# Side-chain swaps in a nanobody against primosomal replication protein N

The target is primosomal replication protein N from Gammaproteobacteria.

Target sequence: MEENTITLSGTILEIEEPRFAPAGMPHQRFLLEHRSRQVEAGNPRIVQVKLLVEIRGELVRSAQRQVVVGQRVRVRGFLDRAGYSRSEYQDGTTGRTVLHAQMIETSP

Starting nanobody, numbered sequentially along the chain: QVQLQESGGGLVQAGGSLRLSCAVSGISVSDARMYWYRQAPGKQRELVAIIGVFGIIGYADSAKGRFTISRDNTKNTVYLQMDNLKPEDTAVYYCNADFDSVNYWGQGTQVTVSS

Folding the sequences together gives this model.
């Protein structure tokens, strides 16, 4: 049994306008910048990561007050590869790792 | 394997125009924050323009009103249209992609503006 649960907090840098799938399901992406101090093998280090976050369905509406450029948020969800690149690239292009949000809340 | 290749540089008279291209392979330009930087001899590399993942565009003060960044997702290419060029625009211009927290750089293209 494999697990895939990620919690990441950071600052929202960019937000896509909400879009609608053919069945009318809303979706929206934003770019989350995480910065923290971590200890790895006893050594302190600063880590930075910018991760694409995708919101689908009711969460698009319910999180709209938190999804604002500059807002600090905590996101819980799961990772996947962004496979929905419109037919521009079929051969060899590396897809992005995306955090599919299940919960978003304001972070201090 | 991510690769960035700049082209379109050259010698141009002041007041003239050039269009730089950055052809990208290995990633989609729509998945990265794409930047143009430049570096004049003896100076530090400086930001010129950015186009974000969702198309939000920014410019350095020195480029505003004269330079235009754009991208063509079909050709997987980013452009820098440079108009009303001045001698102080003389530099090596570099394309940069920030994809998945990794930065990729091209080798640069020389732009020389004569008075």
């Amino acid at each position: 049994m494999e697990e895939n649960t990620i919690t990441l907090s950071g600052t929202i840098l960019e937000i896509e306008e909400p879009r609608f799938a053919p069945a009318g399901m809303p979706h929206q992406r934003f770019l989350l910048e995480h910065r923290s101090r971590q200890v790895e093998a006893g050594n302190p280090r600063i880590v930075q990561v910018k991760l694409l976050v995708e919101i689908r369905g009711e969460l698009v509406r319910s999180a709209q007050r938190q999804v604002v450029v500059g807002q600090r948020v905590r996101v819980r969800g799961f990772l996947d590869r962004a496979g929905y690149s419109r037919s521009e690239y079929q051969d060899g292009t590396t897809g992005r790792t995306v955090l599919h949000a299940q919960m978003i809340e304001t972070s201090p | 394997q991510v690769q960035l290749q700049e082209s379109g540089g050259g010698l141009v008279q002041a007041g003239g125009s050039l269009r730089l291209s950055c052809a990208v392979s290995g990633i989609s330009v729509s998945d990265a924050r794409m930047y143009w930087y430049r570096q004049a001899p003896g100076k530090q590399r400086e930001l010129v323009a950015i186009i974000g993942v969702f198309g939000i565009i920014g410019y350095a003060d020195s480029a505003k009103g004269r330079f235009t960044i754009s991208r063509d997702n079909t050709k997987n290419t980013v452009y820098l249209q440079m108009d009303n060029l001045k001698p102080e625009d003389t530099a090596v211009y570099y394309c940069n992609a920030d994809f998945d927290s990794v930065n990729y750089w091209g080798q640069g293209t020389q732009v020389t503006v004569s008075s």

All structures and binding outcomes here are computed predictions, with no measurements behind them.

## D31→F

The binder swap D31→F, in CDR1, is predicted to stabilize the complex greatly. Aspartate contacts only target R96, through packing and a backbone hydrogen bond. Phenylalanine keeps both and also reaches target L52, A82 and G83, while binder F99 and D100 gain packing on target G95 and R96, respectively. The ring probably covers a nonpolar patch that a short, charged side chain cannot use. This variant becomes the running best.

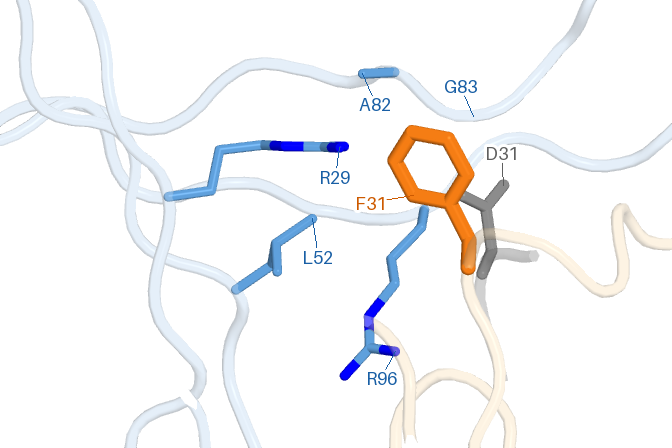
D31→F, with the old side chain gray, the new one orange, and target residues including L52, A82, G83 and R96 blue. The close-ups each come from a single predicted structure, whose polar contacts are dashed; the text goes by what most predictions agree on, which may be fewer bonds.

## I27→V/F31→V/F54→G

The I27→V/F31→V/F54→G variant underperforms the running best by a wide margin in silico. It cannot be placed reliably on the target, so its contacts are unknown. It removes the new ring at position 31 and that of binder F54, which lies against target E14, I15, E16, R29, F30 and L52. Lost aromatic surface is a plausible cause, though the swaps are not separated here.

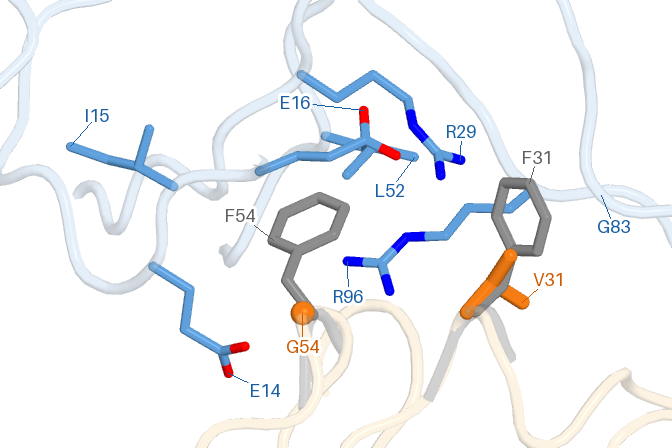
F54→G and F31→V, overlaid on the earlier pose, near target E14, R29, L52 and R96.

## G52→L/F99→E/S101→V

The calculation strongly disfavors G52→L/F99→E/S101→V. The new leucine rests against target E14, but binder R33 loses its packing on target L31. Glutamate at 99 only grazes target R96, where phenylalanine covered G95 and R96. Valine at 101 gives up serine's contact with target V49 and its hydrogen bond to the target K50 backbone, to which binder D100 now bonds. Any of these changes may contribute.

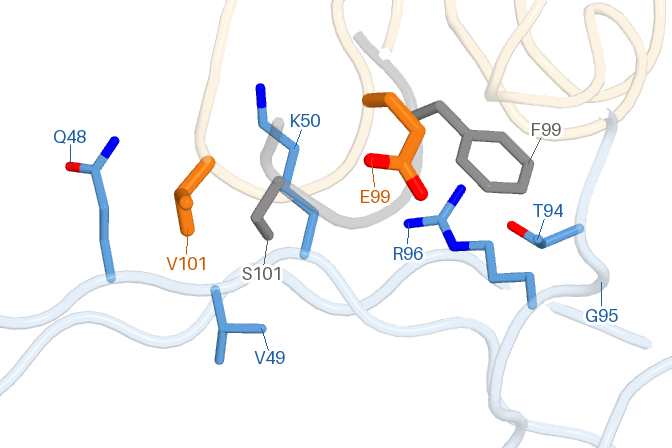
F99→E and S101→V beside target V49, K50, G95 and R96.

## D100→N

With D100→N in CDR3, the nanobody is predicted to bind more weakly. Aspartate lies against target R96, forms a salt bridge with it and hydrogen-bonds to the target T97 backbone. Neutral asparagine bonds to the target K50 backbone instead, and binder S101 loses its own bond there, shifting from target V49 to Q48. Because the side chains are similar in size, the result suggests that the carboxylate helps hold this loop in register.

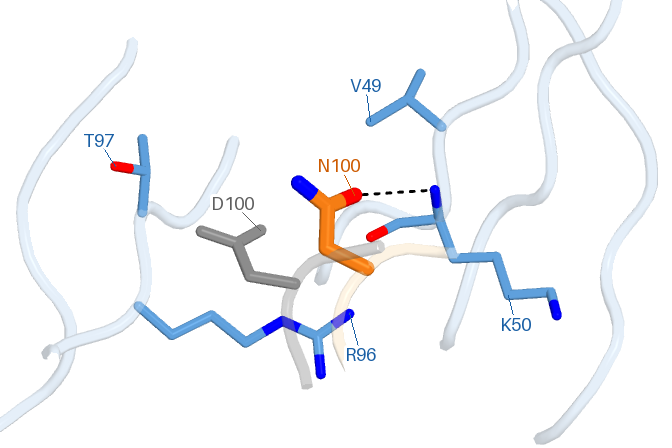
D100→N among target V49, K50, R96 and T97.

## D100→Y

D100→Y is computed to be highly unfavorable. Tyrosine contacts target L51, L52, R96 and T97 and retains the hydrogen bond to the T97 backbone. However, the salt bridge disappears, and binder F31 loses its contact with target G83 and its backbone hydrogen bond to R96. Broader packing apparently cannot repay the missing charge and the disturbance to a neighboring loop.

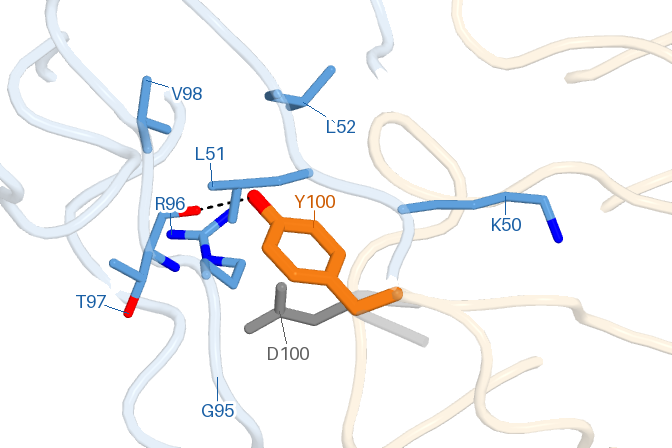
D100→Y with target L51, L52, R96 and T97.

## S30→I/M34→T/V53→F

Together, S30→I/M34→T/V53→F are predicted to destabilize the complex severely, and no dependable binding geometry emerges. In the running best, binder S30 and M34 have no persistent target contact, while V53 makes a backbone hydrogen bond to target E14. A ring at 53 might crowd the interface, or the other swaps might reshape CDR1, but this variant cannot distinguish these possibilities.

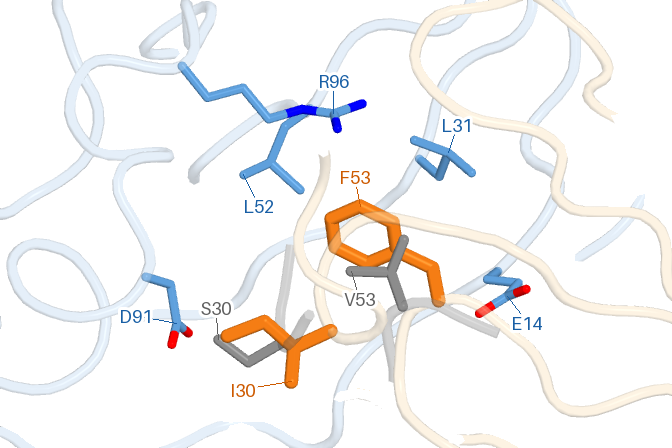
V53→F and S30→I with target E14, L31, L52, D91 and R96.

## I27→V

On its own, I27→V is strongly disfavored by the calculation. Both isoleucine and valine merely brush target T93, and the only contact lost is between binder F99 and target G95. The contacts do not explain so large a penalty for removing one methyl group. The result also means that the earlier variant containing I27→V cannot be read as a test of the aromatic rings alone.

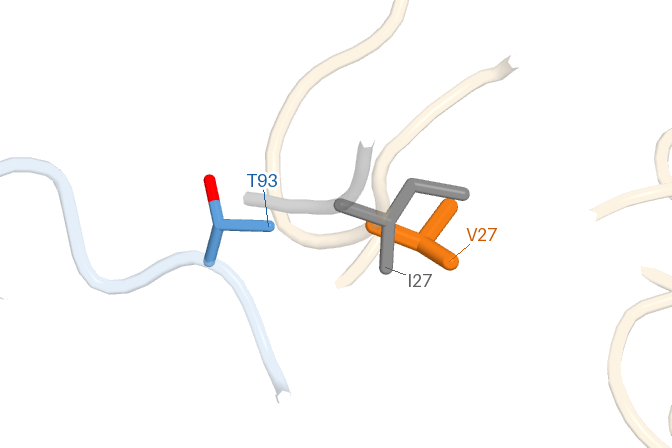
I27→V next to target T93.

## F31→D/V53→F/S101→G

The F31→D/V53→F/S101→G variant is predicted to bind far more weakly, and its position on the target is uncertain. It reverses the favorable first swap, enlarges the residue whose backbone bonds to target E14, and deletes the serine side chain beside target V49 and K50. The return to aspartate probably accounts for some of the loss, but its share is unknown.

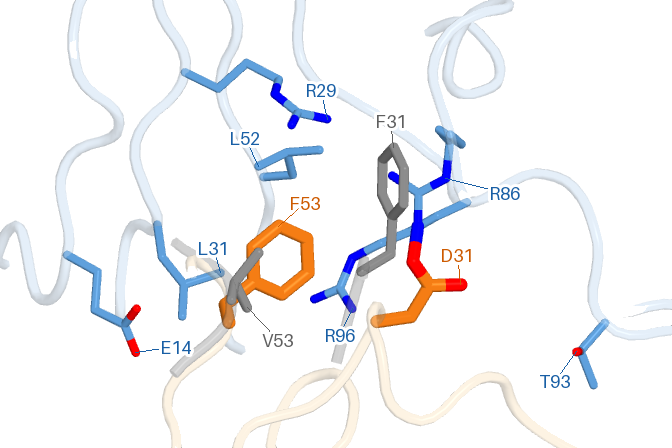
F31→D and V53→F with target E14, L31, L52 and R96.

## F31→R

F31→R underperforms badly in silico and yields no trustworthy pose. It replaces the ring that covers target L52, A82 and G83 with a flexible cation, which could also be repelled by target R96. Aspartate and arginine both fare much worse than phenylalanine, suggesting that this site prefers nonpolar surface to either charge.

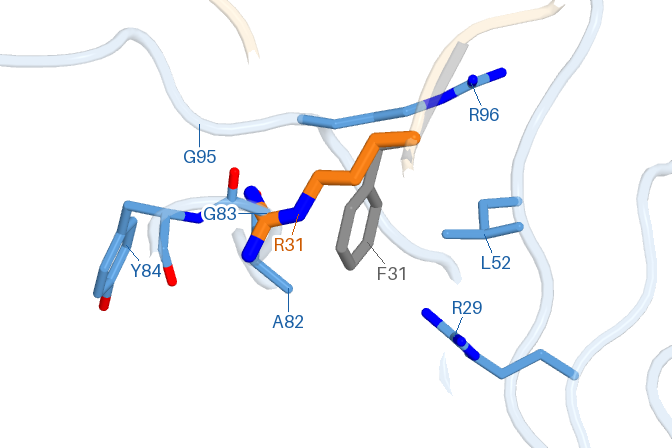
F31→R, superimposed on the earlier pose, near target L52, A82, G83 and R96.

## D98→E

The CDR3 swap D98→E is predicted to bind more tightly than the running best. The salt bridge to target K50 persists, and glutamate now also lies against that lysine. Its extra methylene probably supplies the reach for this packing while preserving the charge. The gain comes even though binder R33 now sits close to the like-charged target K50. The running best now carries D31→F/D98→E.

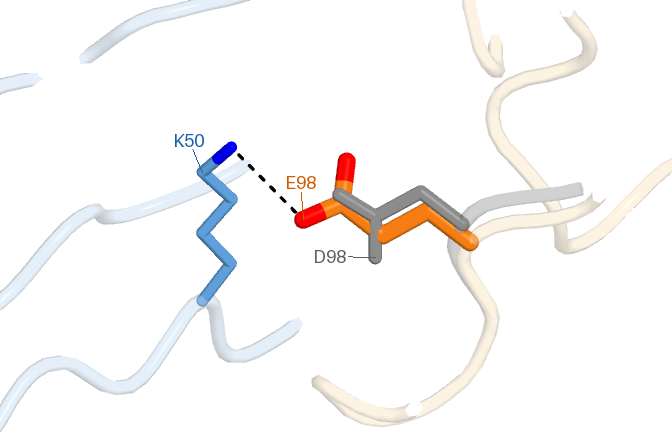
D98→E beside target K50.

## R33→N

R33→N, in CDR1, is predicted to destabilize the complex greatly. Arginine forms a salt bridge with target E14 and leans on target L31, whereas the asparagine variant has no well-defined placement. The short, neutral amide probably cannot replace either interaction, and any relief of repulsion from target K50 appears insufficient to compensate.

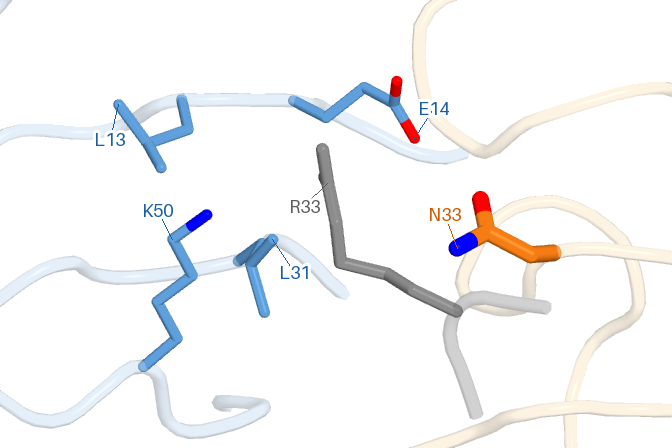
R33→N with target L13, E14, L31 and K50.

## S101→A

The calculation heavily disfavors S101→A. Alanine still touches target V49 but lacks the hydroxyl for a hydrogen bond to the target K50 backbone. Neighboring binder D100 also loses its packing on target R96 and its hydrogen bonding to T97. The serine hydroxyl therefore seems to position this stretch of CDR3 as well as making its own contact.

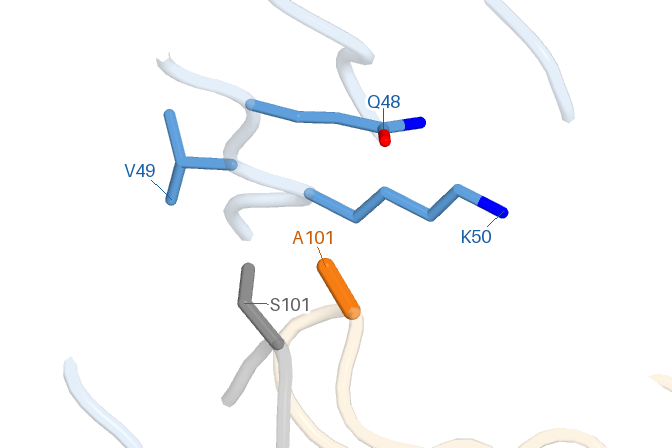
S101→A alongside target Q48, V49 and K50.

## G52→S

G52→S, in CDR2, is computed to be unfavorable. Serine adds a hydrogen bond to target E14, which glycine scarcely reaches. In exchange, binder V53 and F54 lose their backbone hydrogen bonds to that same glutamate, and binder R33 comes off target L31. The hydroxyl appears to displace a better arrangement, showing how a new hydrogen bond can carry a net cost.

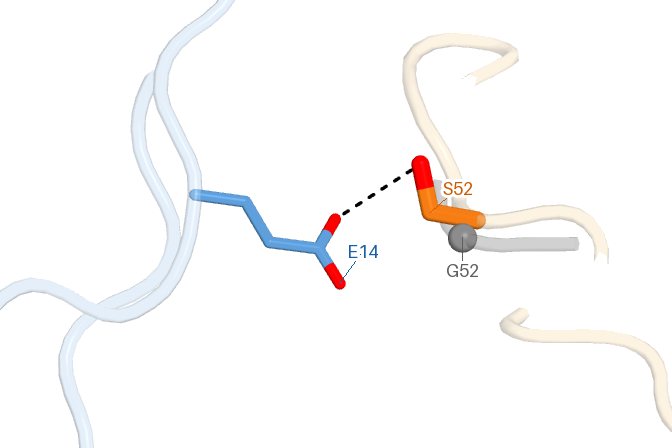
G52→S next to target E14.

## S101→G

With S101→G, the nanobody is predicted to bind much more weakly. Glycine makes no lasting target contact, losing both the packing on target V49 and the hydrogen bond to the K50 backbone. Since alanine keeps the packing and also incurs a large penalty, the missing hydroxyl is the simplest shared explanation.

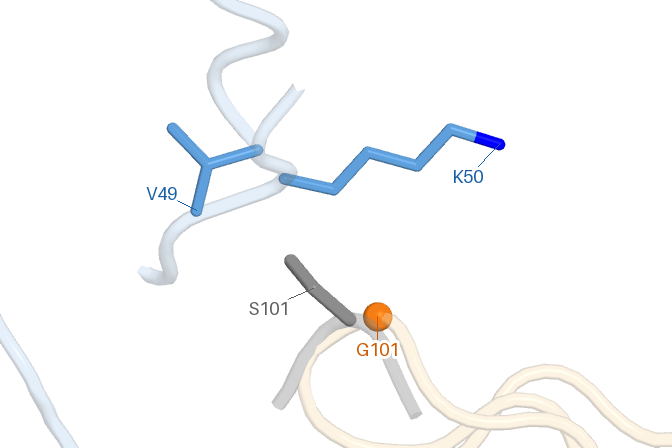
S101→G with target V49 and K50.

## F54→S/F99→L/S101→V

The F54→S/F99→L/S101→V variant underperforms sharply in silico, leaving its binding mode unresolved. Serine removes the broad CDR2 ring that spans target E14 to E16, R29, F30 and L52. Leucine replaces the ring lying along target T94, G95 and R96, and valine removes the hydroxyl at 101. That last loss is costly in single swaps, so the cost of changing either ring remains uncertain.

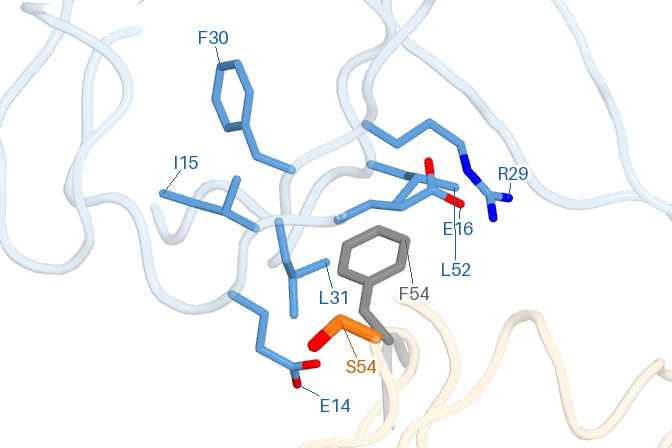
F54→S, placed on the earlier pose, near target E14, I15, E16, R29, F30 and L52.

## F31→D/F99→E/D100→V

F31→D/F99→E/D100→V is computed to be very unfavorable and gives no reliable model of the complex. All the original binder residues involved lie against target R96. Although the new carboxylates might seem suited to an arginine, they replace aromatic packing, and valine removes the existing salt bridge. The placement of a negative charge likely matters more than the total charge nearby.

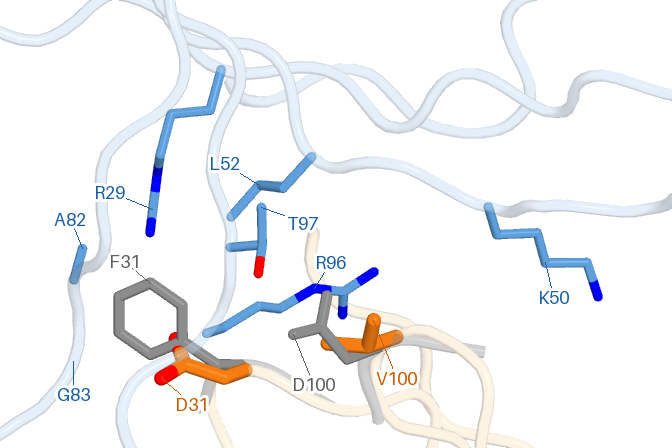
F31→D and D100→V, overlaid on the earlier pose, near target L52, A82, R96 and T97.

## V53→K

V53→K is predicted to destabilize the complex severely. Valine bonds to target E14 through its backbone, which lysine could do in principle, yet the variant finds no convincing pose. A charged side chain may be poorly tolerated near the nonpolar target L31 and L52, though no reliable new contacts are available to confirm this.

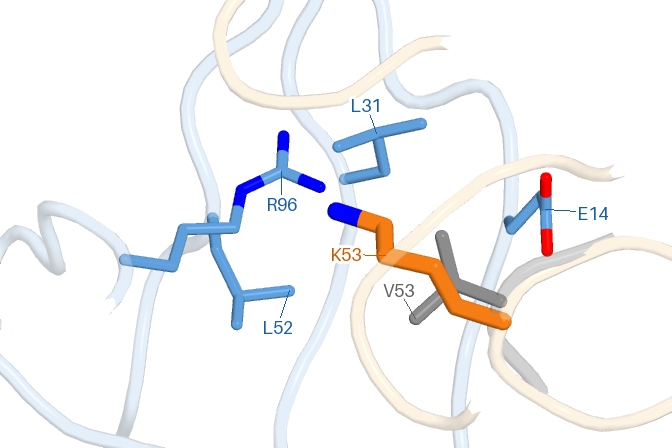
V53→K, superimposed on the earlier pose, near target E14, L31, L52 and R96.

## V53→L/I56→K/I57→A

The V53→L/I56→K/I57→A variant outperforms the running best in silico. Leucine retains the backbone hydrogen bond to target E14 and adds packing on target L31, while binder positions 56 and 57 make no sustained target contact before or after. Binder R33 gains packing on target E14, although binder F54 loses its backbone bond there and D100 its packing on target T97. The leucine's longer nonpolar reach is a plausible source of the gain, but no variant isolates it. All three swaps join the running best.

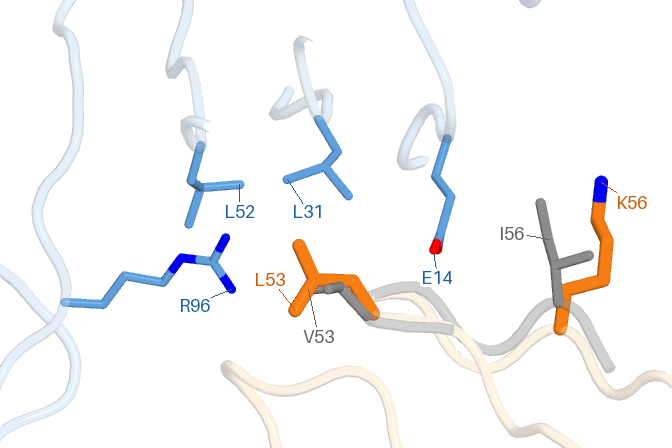
V53→L and I56→K with target E14, L31, L52 and R96.

## A32→L/F99→A/D100→N

A32→L/F99→A/D100→N is strongly disfavored by the calculation. The nanobody shifts on the target, and neither L32 nor A99 of the binder holds a contact, whereas F99 lay along target T94 to R96. Asparagine at 100 only skims target K50, abandoning R96 and T97. Binder G26 also loses its backbone hydrogen bond with target T94, and F31 leaves target L52 and A82. The combination seems to loosen both CDR1 and CDR3.

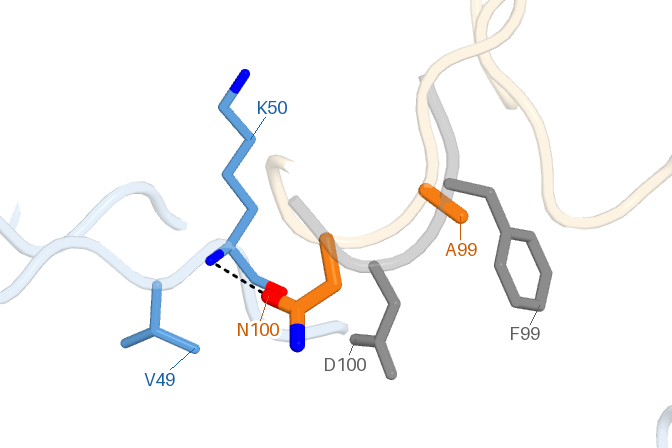
D100→N and F99→A near target V49 and K50, with the previous binder overlaid on the new pose.

## D31→F/V53→L/I56→K/I57→A/D98→E

The best design overall carries these swaps. It is predicted to bind far more tightly than the starting nanobody, and its interface is modelled with confidence.

Final sequence: QVQLQESGGGLVQAGGSLRLSCAVSGISVSFARMYWYRQAPGKQRELVAIIGLFGKAGYADSAKGRFTISRDNTKNTVYLQMDNLKPEDTAVYYCNAEFDSVNYWGQGTQVTVSS

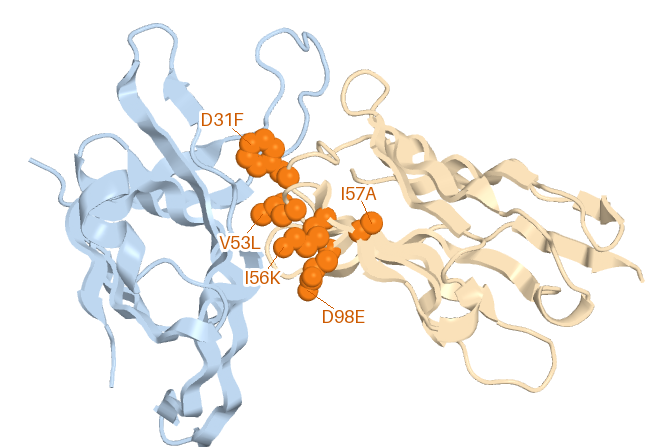
The final complex, with the target pale blue, the binder pale orange and side chains that differ from the start as orange spheres.

## What the predictions favor

The predictions favor nonpolar packing flanked by well-placed polar groups. Binder position 31 is best served by phenylalanine, which covers target L52, A82, G83 and R96. Binder F54 and F99 provide further aromatic surface, around target E14 to E16 and T94 to R96, and L53 reaches target L31. Support for these three comes from contacts and combined swaps only.

The favored salt bridges join binder R33 to target E14, binder E98 to target K50, and binder D100 to target R96, with glutamate preferred over aspartate at 98. Binder S101 supplies a hydroxyl to the target K50 backbone, and binder G26 pairs with the backbone of target T94. Glycine at binder position 52 appears to leave room for the CDR2 backbone to meet target E14.

The calculation disfavors a charge at binder position 31, lysine at 53, serine at 52, neutral replacements at 33 or 100, and loss of the hydroxyl at 101. It also disfavors shortening I27 to valine, for reasons the contacts leave unclear. Added contacts tend to be favored when they extend an existing interaction, and disfavored when they displace the salt bridges and hydrogen bonds that appear to position the loops.